# Nanobody variants against an EthD domain-containing protein

The nanobody covered a largely helical surface of its target, an EthD domain-containing protein. Helical stretches from the early and late parts of the chain, together with an adjoining loop, presented a mixture of aromatic, aliphatic, polar and charged side chains. Nothing was measured experimentally: all structures and binding effects were computational predictions.

Target sequence: MIKISVMYPVGRDVHFNHRYYCDVHMPLVKRRLENCLLSYSIDKGLSGFEPDSSPLYVCIGHLYCESIETFRSGIALHGEELTNDIANFTNAAPVYQISDVIELG

Starting nanobody sequence: EVQLVESGGGLVQAGGSLRLSCAASGFTVSDYATGWYRQAPGKQRVVVASISSKGYTDYANSVKGRFTISRDNAKNTVYLQMNSLKPEDTAVYYCARFDPSDDDYYASWGQGTQVTVSS

Folding the sequences together gives this model.
Amino acid sequence: MIKISVMYPVGRDVHFNHRYYCDVHMPLVKRRLENCLLSYSIDKGLSGFEPDSSPLYVCIGHLYCESIETFRSGIALHGEELTNDIANFTNAAPVYQISDVIELG
Amino acid sequence: EVQLVESGGGLVQAGGSLRLSCAASGFTVSDYATGWYRQAPGKQRVVVASISSKGYTDYANSVKGRFTISRDNAKNTVYLQMNSLKPEDTAVYYCARFDPSDDDYYASWGQGTQVTVSS
């Protein structure tokens, strides 16, 4: 199982519409990717590690897929629509990481 | 001032149709994504249909194939055509504008329009 982390950095002029992301964008991602996407989670930034510090990311979306090949097959079909939808909820440029989920403690 | 006014609700028998209107003022509807939400008694408000600024549409599984969202830019209005209505569709229907610069989760709701589907 792999995880694709889509991280939207905080910034002076960054806006992020969490309602659209939760209610429209991520459900759209799930419907387009279908069985290529096992599940997803959405994290709203609270803080950095230090007390009262700002978060590094305003929002983080995690996509869980069986394999990188499965994920890339889904994106090959739907990636343009999903990428074009980003402008409907943010002006942030997302940062991506693909990780192997090797253990839950 | 940004305003959204829903209309077109009413009482209809199961299997019937209604067309809801969301008349917008203070902004151009094609510049933003718009969603239709509904809230049944005692339930949370949930999205049932959306149209992006570029015109892409999406639907909740419970209404796909029965409901159609559309936009008339000349009238600055978004529509929800609801066909094959079921008692489970009974709710207050709201339209909402999604502004990417809006950090507020509760931005830009109308008063809603009641839809009641009798069996």

Each mutant was built on the best design so far, called the template. Replacements were always in the binder, either in its framework or in its binding loops, CDR1 to CDR3. Numbering is sequential along each chain and follows no antibody scheme.

## 1. Ala107→Trp

Ala107 in CDR3 only grazed target Arg19. Compared with the template, Ala107→Trp produced far looser predicted binding. The mutant could not be placed reliably on the target, perhaps because an indole ring did not fit where a methyl group had been. Alanine stayed.

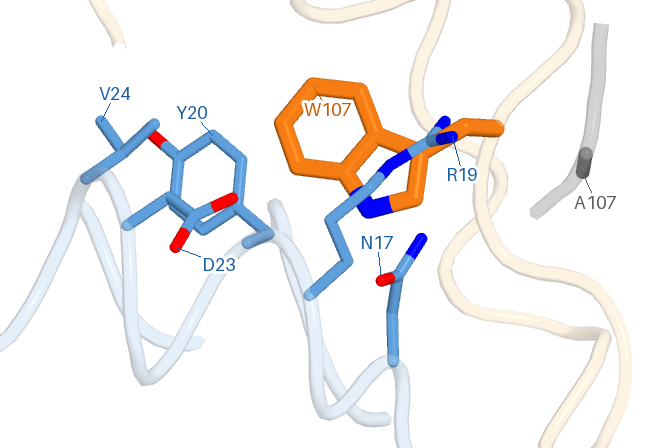
Ala107→Trp laid onto the template's pose, with the old side chain gray, the new one orange, and target Asn17, Arg19, Tyr20, Asp23 and Val24 blue. The close-ups each come from a single predicted structure, whose polar contacts are dashed; the text follows the consensus of the predictions, so the two can differ.

## 2. Pro100→Gly

Pro100 in CDR3 rested against target Asn88 and Phe89. Modeling suggested that, upon Pro100→Gly, the binder lost much of its affinity, and no dependable complex emerged. Glycine removes the ring and frees the backbone, so the loop probably lost both a packing surface and some rigidity. Proline was kept.

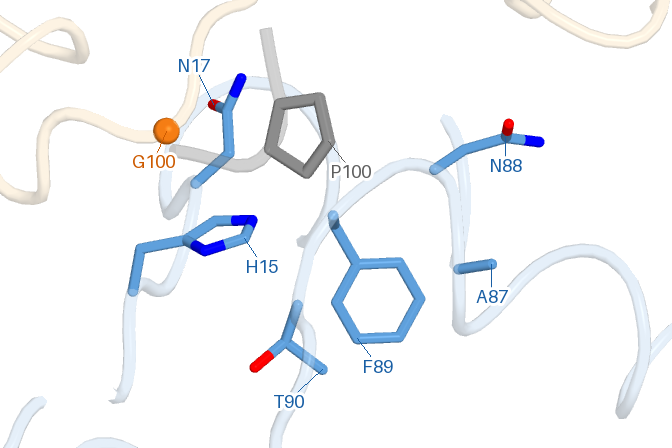
Pro100→Gly near target His15, Asn17, Asn88 and Phe89.

## 3. Arg97→Leu, Tyr105→Trp and Tyr106→His

In CDR3, Arg97 and Tyr106 brushed target Arg19, while Tyr105 lay against target His18. The mutant combining Arg97→Leu, Tyr105→Trp and Tyr106→His was predicted to be the stronger binder and became the template.

Leu97 had no lasting contact. Trp105 packed against target His18, Arg19 and Cys22 and made a backbone hydrogen bond to Arg19, while His106 made one to target Asn17. Elsewhere, binder Asp104 paired its backbone with those of target Phe16 and His18, and binder Lys54 met target Asn84. CDR3 seemed to sit more closely along the target, although this mutant alone could not show which replacement was responsible.

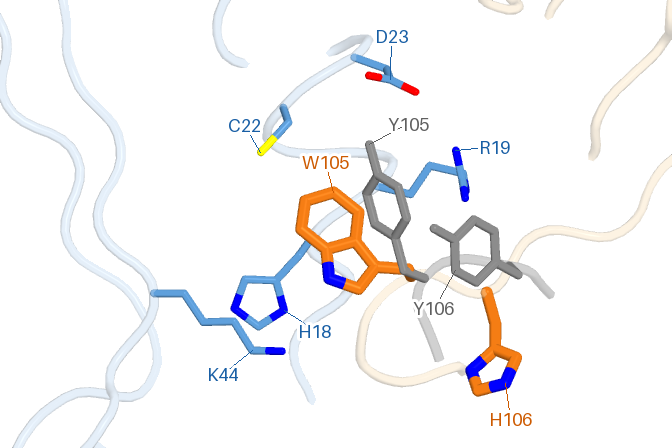
Tyr105→Trp and Tyr106→His with target His18, Arg19, Cys22, Asp23 and Lys44.

## 4. Ser53→Asn, Thr57→Asp and Asp103→Leu

In CDR2, Ser53 hydrogen-bonded to target Asn88, and Thr57 had a backbone hydrogen bond to target Arg32. Asp103 in CDR3 touched target His15 and bonded to the backbone of target Phe16. With Ser53→Asn, Thr57→Asp and Asp103→Leu in place, the target was predicted to be engaged far worse than by the template. No reliable bound arrangement was found, and the loss could not be assigned to one replacement. All three were dropped.

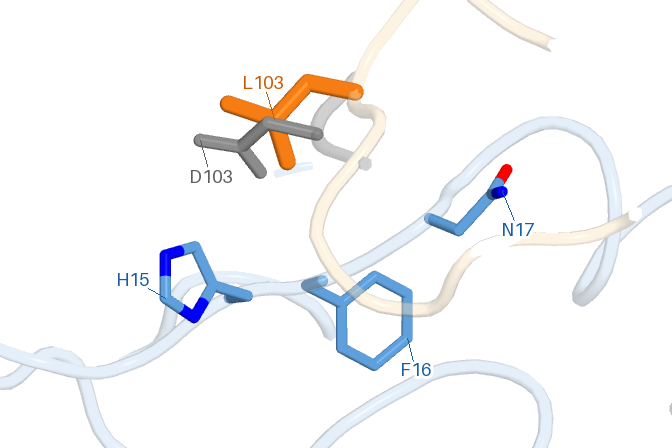
Asp103→Leu beside target His15, Phe16 and Asn17.

## 5. Ser53→Met

Binder Ser53, with its hydrogen bond to target Asn88, was next replaced alone. Ser53→Met likely made the nanobody a looser binder, according to the model, and serine stayed. Methionine packed against Asn88 without that bond. The backbone bonds from binder Asp104 and His106 to target Phe16, Asn17 and His18 also disappeared, so the cost may have lain in how CDR3 settled in this mutant.

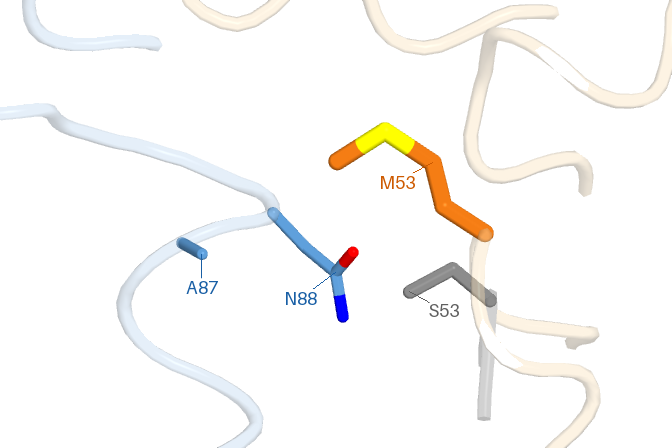
Ser53→Met beside target Ala87 and Asn88.

## 6. Tyr56→Phe

Tyr56 in CDR2 leaned on target Glu81. For Tyr56→Phe, the computed verdict was roughly neutral for binding. Without the hydroxyl, the ring made no persistent contact, which suggested that touching Glu81 contributed little. The template kept tyrosine.

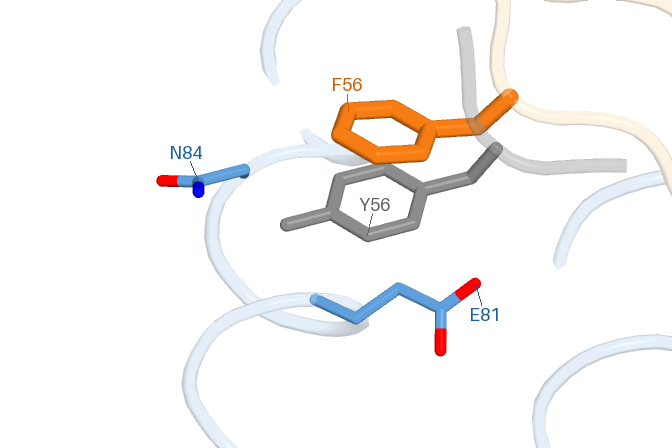
Tyr56→Phe with target Glu81 and Asn84.

## 7. Ala33→Gly

Ala33 in CDR1 nestled against target Tyr20 and Asn88. Compared with the template, Ala33→Gly produced looser predicted binding and was not kept. Glycine held neither contact, and a new one between binder Ser50 and target Val24 did not make up the difference. The alanine methyl probably filled a small space that glycine left empty.

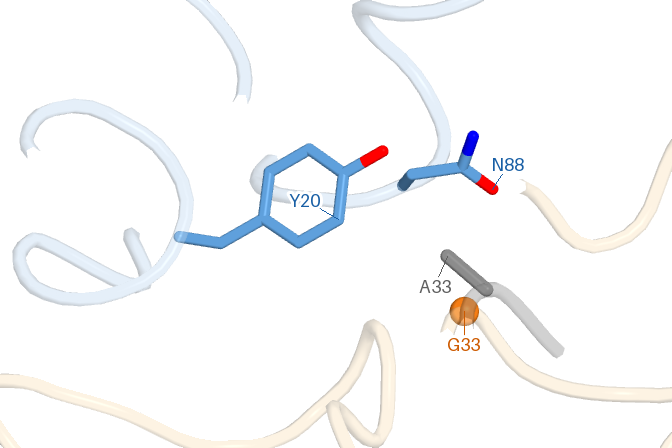
Ala33→Gly facing target Tyr20 and Asn88.

## 8. Ala33→His

The same alanine, next to target Tyr20 and Asn88, was exchanged for a larger residue. Modeling suggested that Ala33→His cost the binder a great deal of affinity, and it gave no trustworthy complex. Taken with the glycine result, this implied room for a methyl group but not an imidazole ring. Ala33 remained.

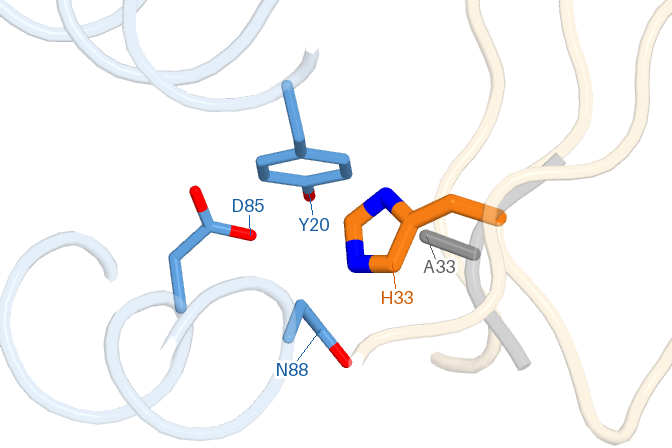
Ala33→His with target Tyr20, Asp85 and Asn88.

## 9. Leu97→Arg

Leu97, at the base of CDR3, had no stable contact with the target. The Leu97→Arg mutant, which restored the starting residue, was predicted to be the stronger binder and became the template. Arginine made no stable contact either, so the contacts did not explain the gain. The result did indicate that the benefit in mutant 3 came from the changes at 105, 106 or both.

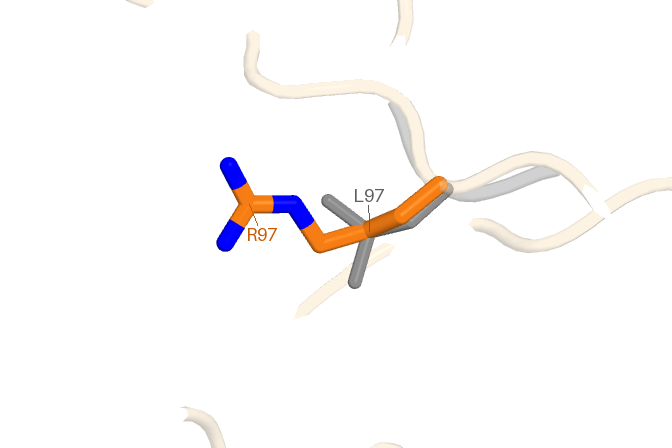
Leu97→Arg, with no target residue near enough to be drawn.

## 10. Ser53→Met

In the template now carrying Arg97, Ser53 still hydrogen-bonded to target Asn88. With Ser53→Met in place, the modeled target was engaged better, and the replacement was carried forward.

This time methionine both packed against Asn88 and made a backbone hydrogen bond to it, with no loss of CDR3 bonds. It plausibly added contact surface while preserving a polar link. Mutant 5 differed from this one only at binder position 97, so the predicted effect of methionine depended on a residue with no steady target contact.

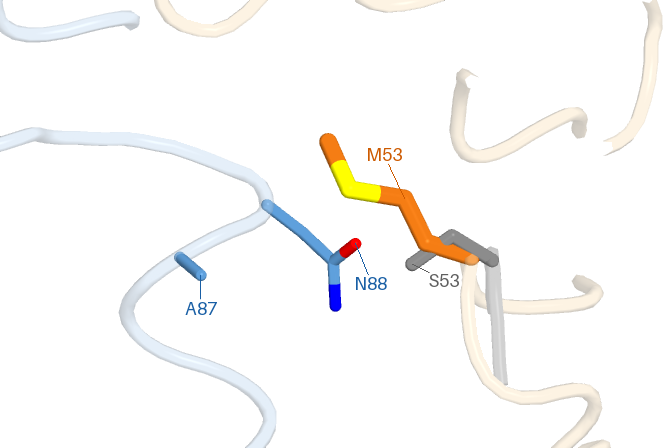
Ser53→Met next to target Ala87 and Asn88.

## 11. Asp58→Trp

Asp58 in CDR2 formed salt bridges with target Arg31 and Arg32 and lay against target Leu28 and Arg31. Asp58→Trp was predicted to make the nanobody a far looser binder and was discarded.

Tryptophan covered target Pro27, Leu28 and Arg31 and bonded to the Pro27 backbone, but the salt bridges vanished, as did the backbone bond from binder Tyr59 to Arg31. Binder Ser50 reached target Val24, and binder Asn61 bonded to Arg31, while binder Lys64 brought a like charge close to that arginine. The added contacts apparently could not substitute for a negative charge.

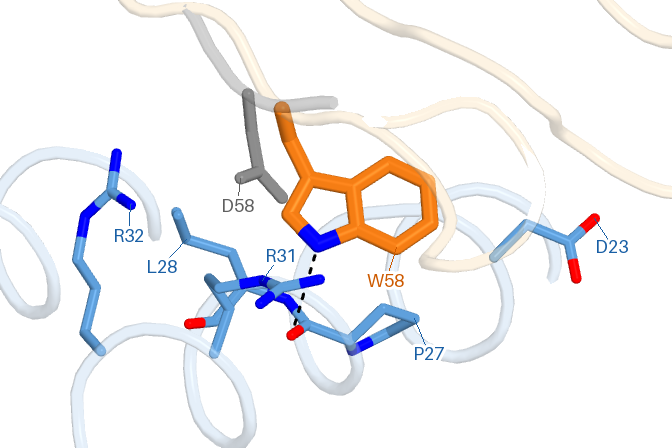
Asp58→Trp among target Asp23, Pro27, Leu28, Arg31 and Arg32.

## 12. Asp103→Phe

Asp103 in CDR3 packed against target His15 and hydrogen-bonded to it and to the backbone of target Phe16. The computed verdict on Asp103→Phe was strongly destabilizing for binding, so aspartate stayed. Phenylalanine kept only the packing against His15. A bulky hydrophobic ring was probably a poor match for the polar groups of this target loop.

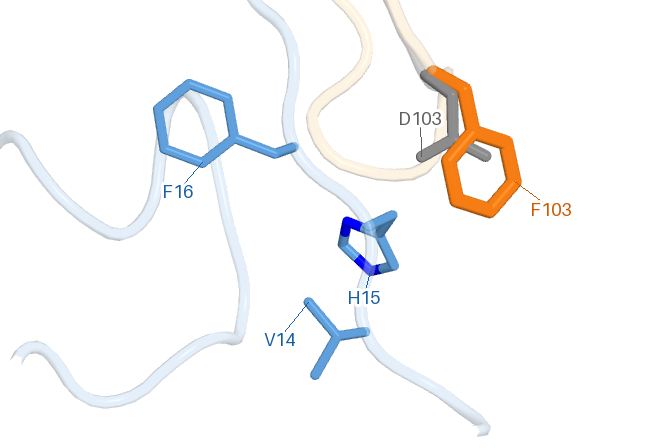
Asp103→Phe alongside target Val14, His15 and Phe16.

## 13. Phe98→Pro

Phe98 in CDR3 sat against target Arg19, Tyr20 and Val24. Relative to the template, Phe98→Pro produced much looser predicted binding, and the mutant found no well-defined position on the target. Proline probably removed the aromatic packing and may also have distorted the loop. Phenylalanine was retained.

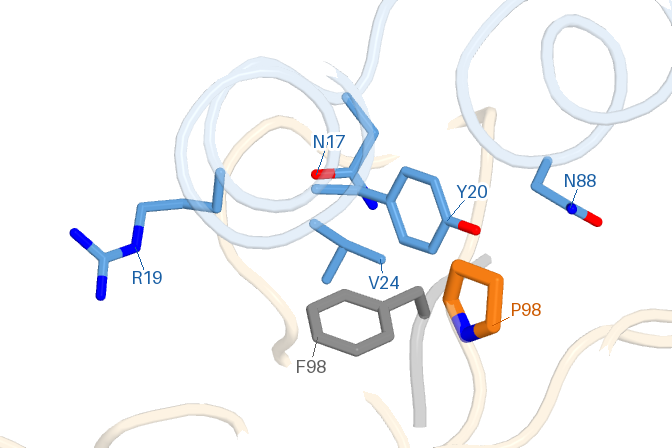
Phe98→Pro with target Asn17, Arg19, Tyr20, Val24 and Asn88.

## 14. His106→Pro

His106 in CDR3 made a backbone hydrogen bond to target Asn17. Modeling suggested that, upon His106→Pro, the binder lost affinity, and histidine stayed.

Proline merely skimmed target Arg19. Binder Asp104 lost its backbone pairing with target Phe16 and His18, and binder Asp103 traded its bond to Phe16 for a backbone bond with His18. Proline lacks an amide hydrogen and restricts the chain, either of which could have upset this network.

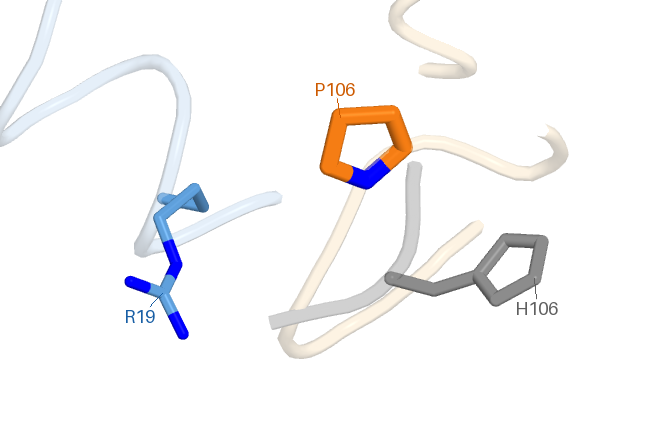
His106→Pro near target Arg19, with the old binder laid onto the new pose.

## 15. Asp58→Ile

Binder Asp58 paired with target Arg31 and Arg32 and touched target Leu28. The Asp58→Ile mutant was predicted to be much the weaker binder and was set aside. Isoleucine found hydrophobic partners in target Val24, Pro27 and Leu28 but could form no salt bridge. Backbone bonds from binder Thr57 to target Arg32 and from binder His106 to target Asn17 were also lost. As with tryptophan, the missing charge was the likely cause.

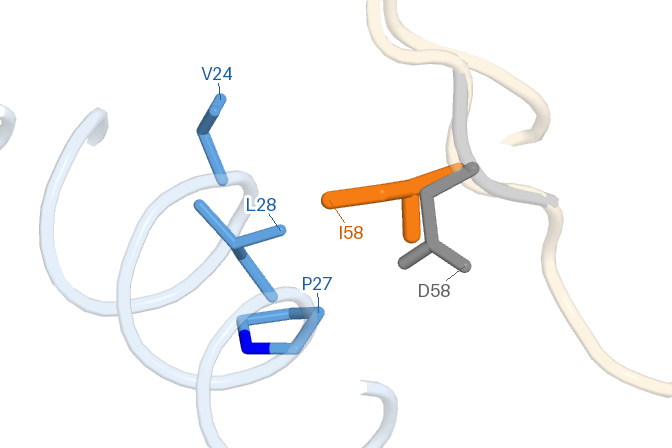
Asp58→Ile with target Val24, Pro27 and Leu28, the old binder laid onto the new pose.

## 16. Phe98→His

The ring of binder Phe98 spanned target Arg19, Tyr20 and Val24. With Phe98→His in place, predicted engagement of the target was far worse, and the template stood. Histidine still met Arg19 and Tyr20 but not Val24. Binder Pro100 also parted from target Phe89, and binder His106 lost its bond to target Asn17. This patch seemed to need a larger, more hydrophobic ring than imidazole.

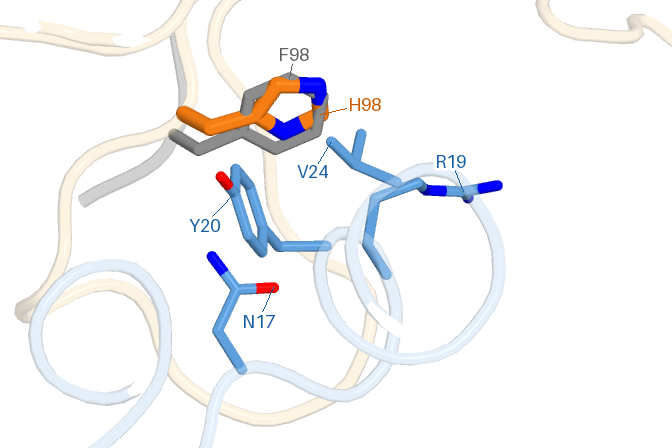
Phe98→His facing target Asn17, Arg19, Tyr20 and Val24.

## 17. Met53→Thr

Met53 in CDR2 held target Asn88 through packing and a backbone hydrogen bond. By prediction, Met53→Thr likely made the nanobody a looser binder, so methionine remained. Threonine hardly reached Asn88, presumably because its short, branched side chain could not lie along that residue as methionine did.

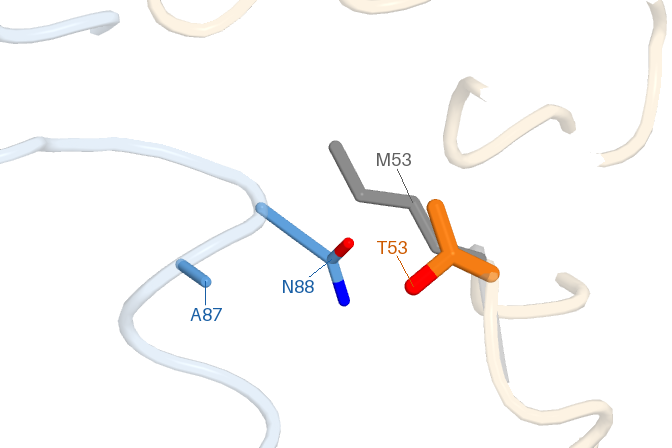
Met53→Thr beside target Ala87 and Asn88.

## 18. Asp103→Thr

Binder Asp103 hydrogen-bonded to target His15 and the backbone of target Phe16. For Asp103→Thr, the computed verdict was about neutral for binding, and the template was unchanged. Threonine made only glancing contact with those residues. The aspartate's charge and hydrogen bonds therefore seemed dispensable, and the penalty for phenylalanine more likely reflected its bulk or hydrophobicity.

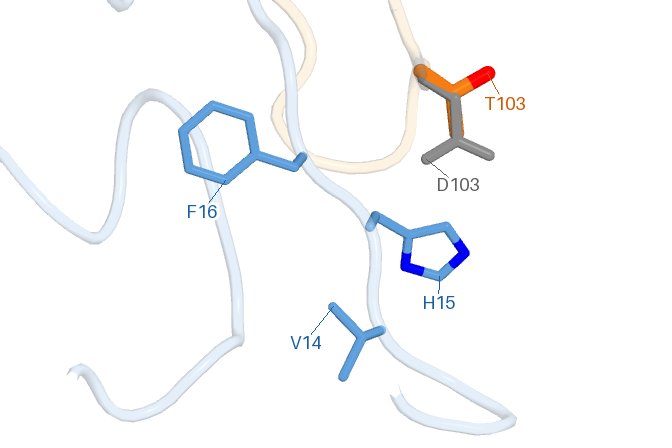
Asp103→Thr alongside target Val14, His15 and Phe16.

## 19. Trp105→Tyr

Trp105 in CDR3 lay against target His18, Arg19 and Cys22, with a backbone bond to Arg19. Compared with the template, Trp105→Tyr produced tighter predicted binding and was kept. Tyrosine preserved the His18 and Arg19 interactions and met target Lys44 instead of Cys22, while binder Ser101 stopped packing against target His15. The smaller, hydroxyl-bearing ring may have better suited this polar neighborhood.

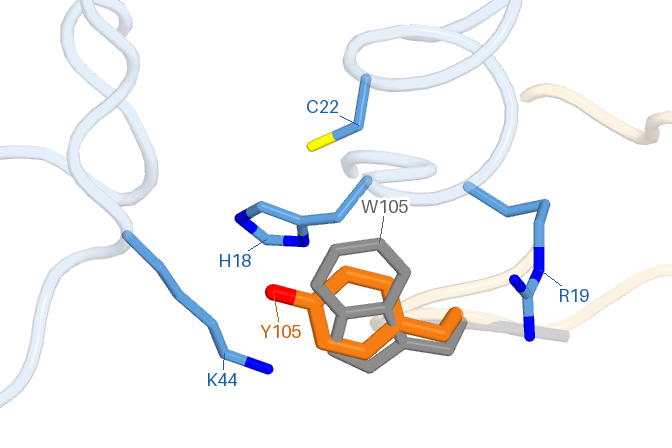
Trp105→Tyr among target His18, Arg19, Cys22 and Lys44.

## The resulting design

Mutant 19 was the best overall, with a confidently modeled interface and far better predicted binding than the start. Because positions 97 and 105 had reverted, it differed from the start only by Ser53→Met and Tyr106→His.

Final sequence: EVQLVESGGGLVQAGGSLRLSCAASGFTVSDYATGWYRQAPGKQRVVVASISMKGYTDYANSVKGRFTISRDNAKNTVYLQMNSLKPEDTAVYYCARFDPSDDDYHASWGQGTQVTVSS

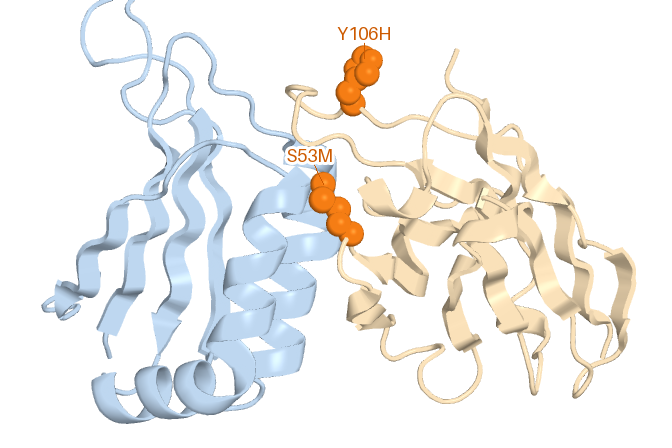
The final complex, with the target pale blue, the binder pale orange, and the side chains changed by Ser53→Met and Tyr106→His as orange spheres.

## What the target wants from a binder

On the target's helices, the predictions favored a negative charge at binder position 58 opposite target Arg31 and Arg32, and a hydrophobic aromatic ring at 98 over target Arg19, Tyr20 and Val24. Around target Asn88, they favored alanine at 33, proline at 100 and, with binder Arg97 present, methionine at 53.

Along target His15 to Arg19, they favored a CDR3 able to lay down backbone hydrogen bonds, with histidine at 106, tyrosine at 105 and a small polar residue at 103. The hydroxyl of binder Tyr56 appeared optional.

They disfavored bulk at binder positions 33, 103 and 107, glycine at 33 or 100, proline at 98 or 106, a polar ring at 98, and trading the salt bridges at 58 for hydrophobic contact.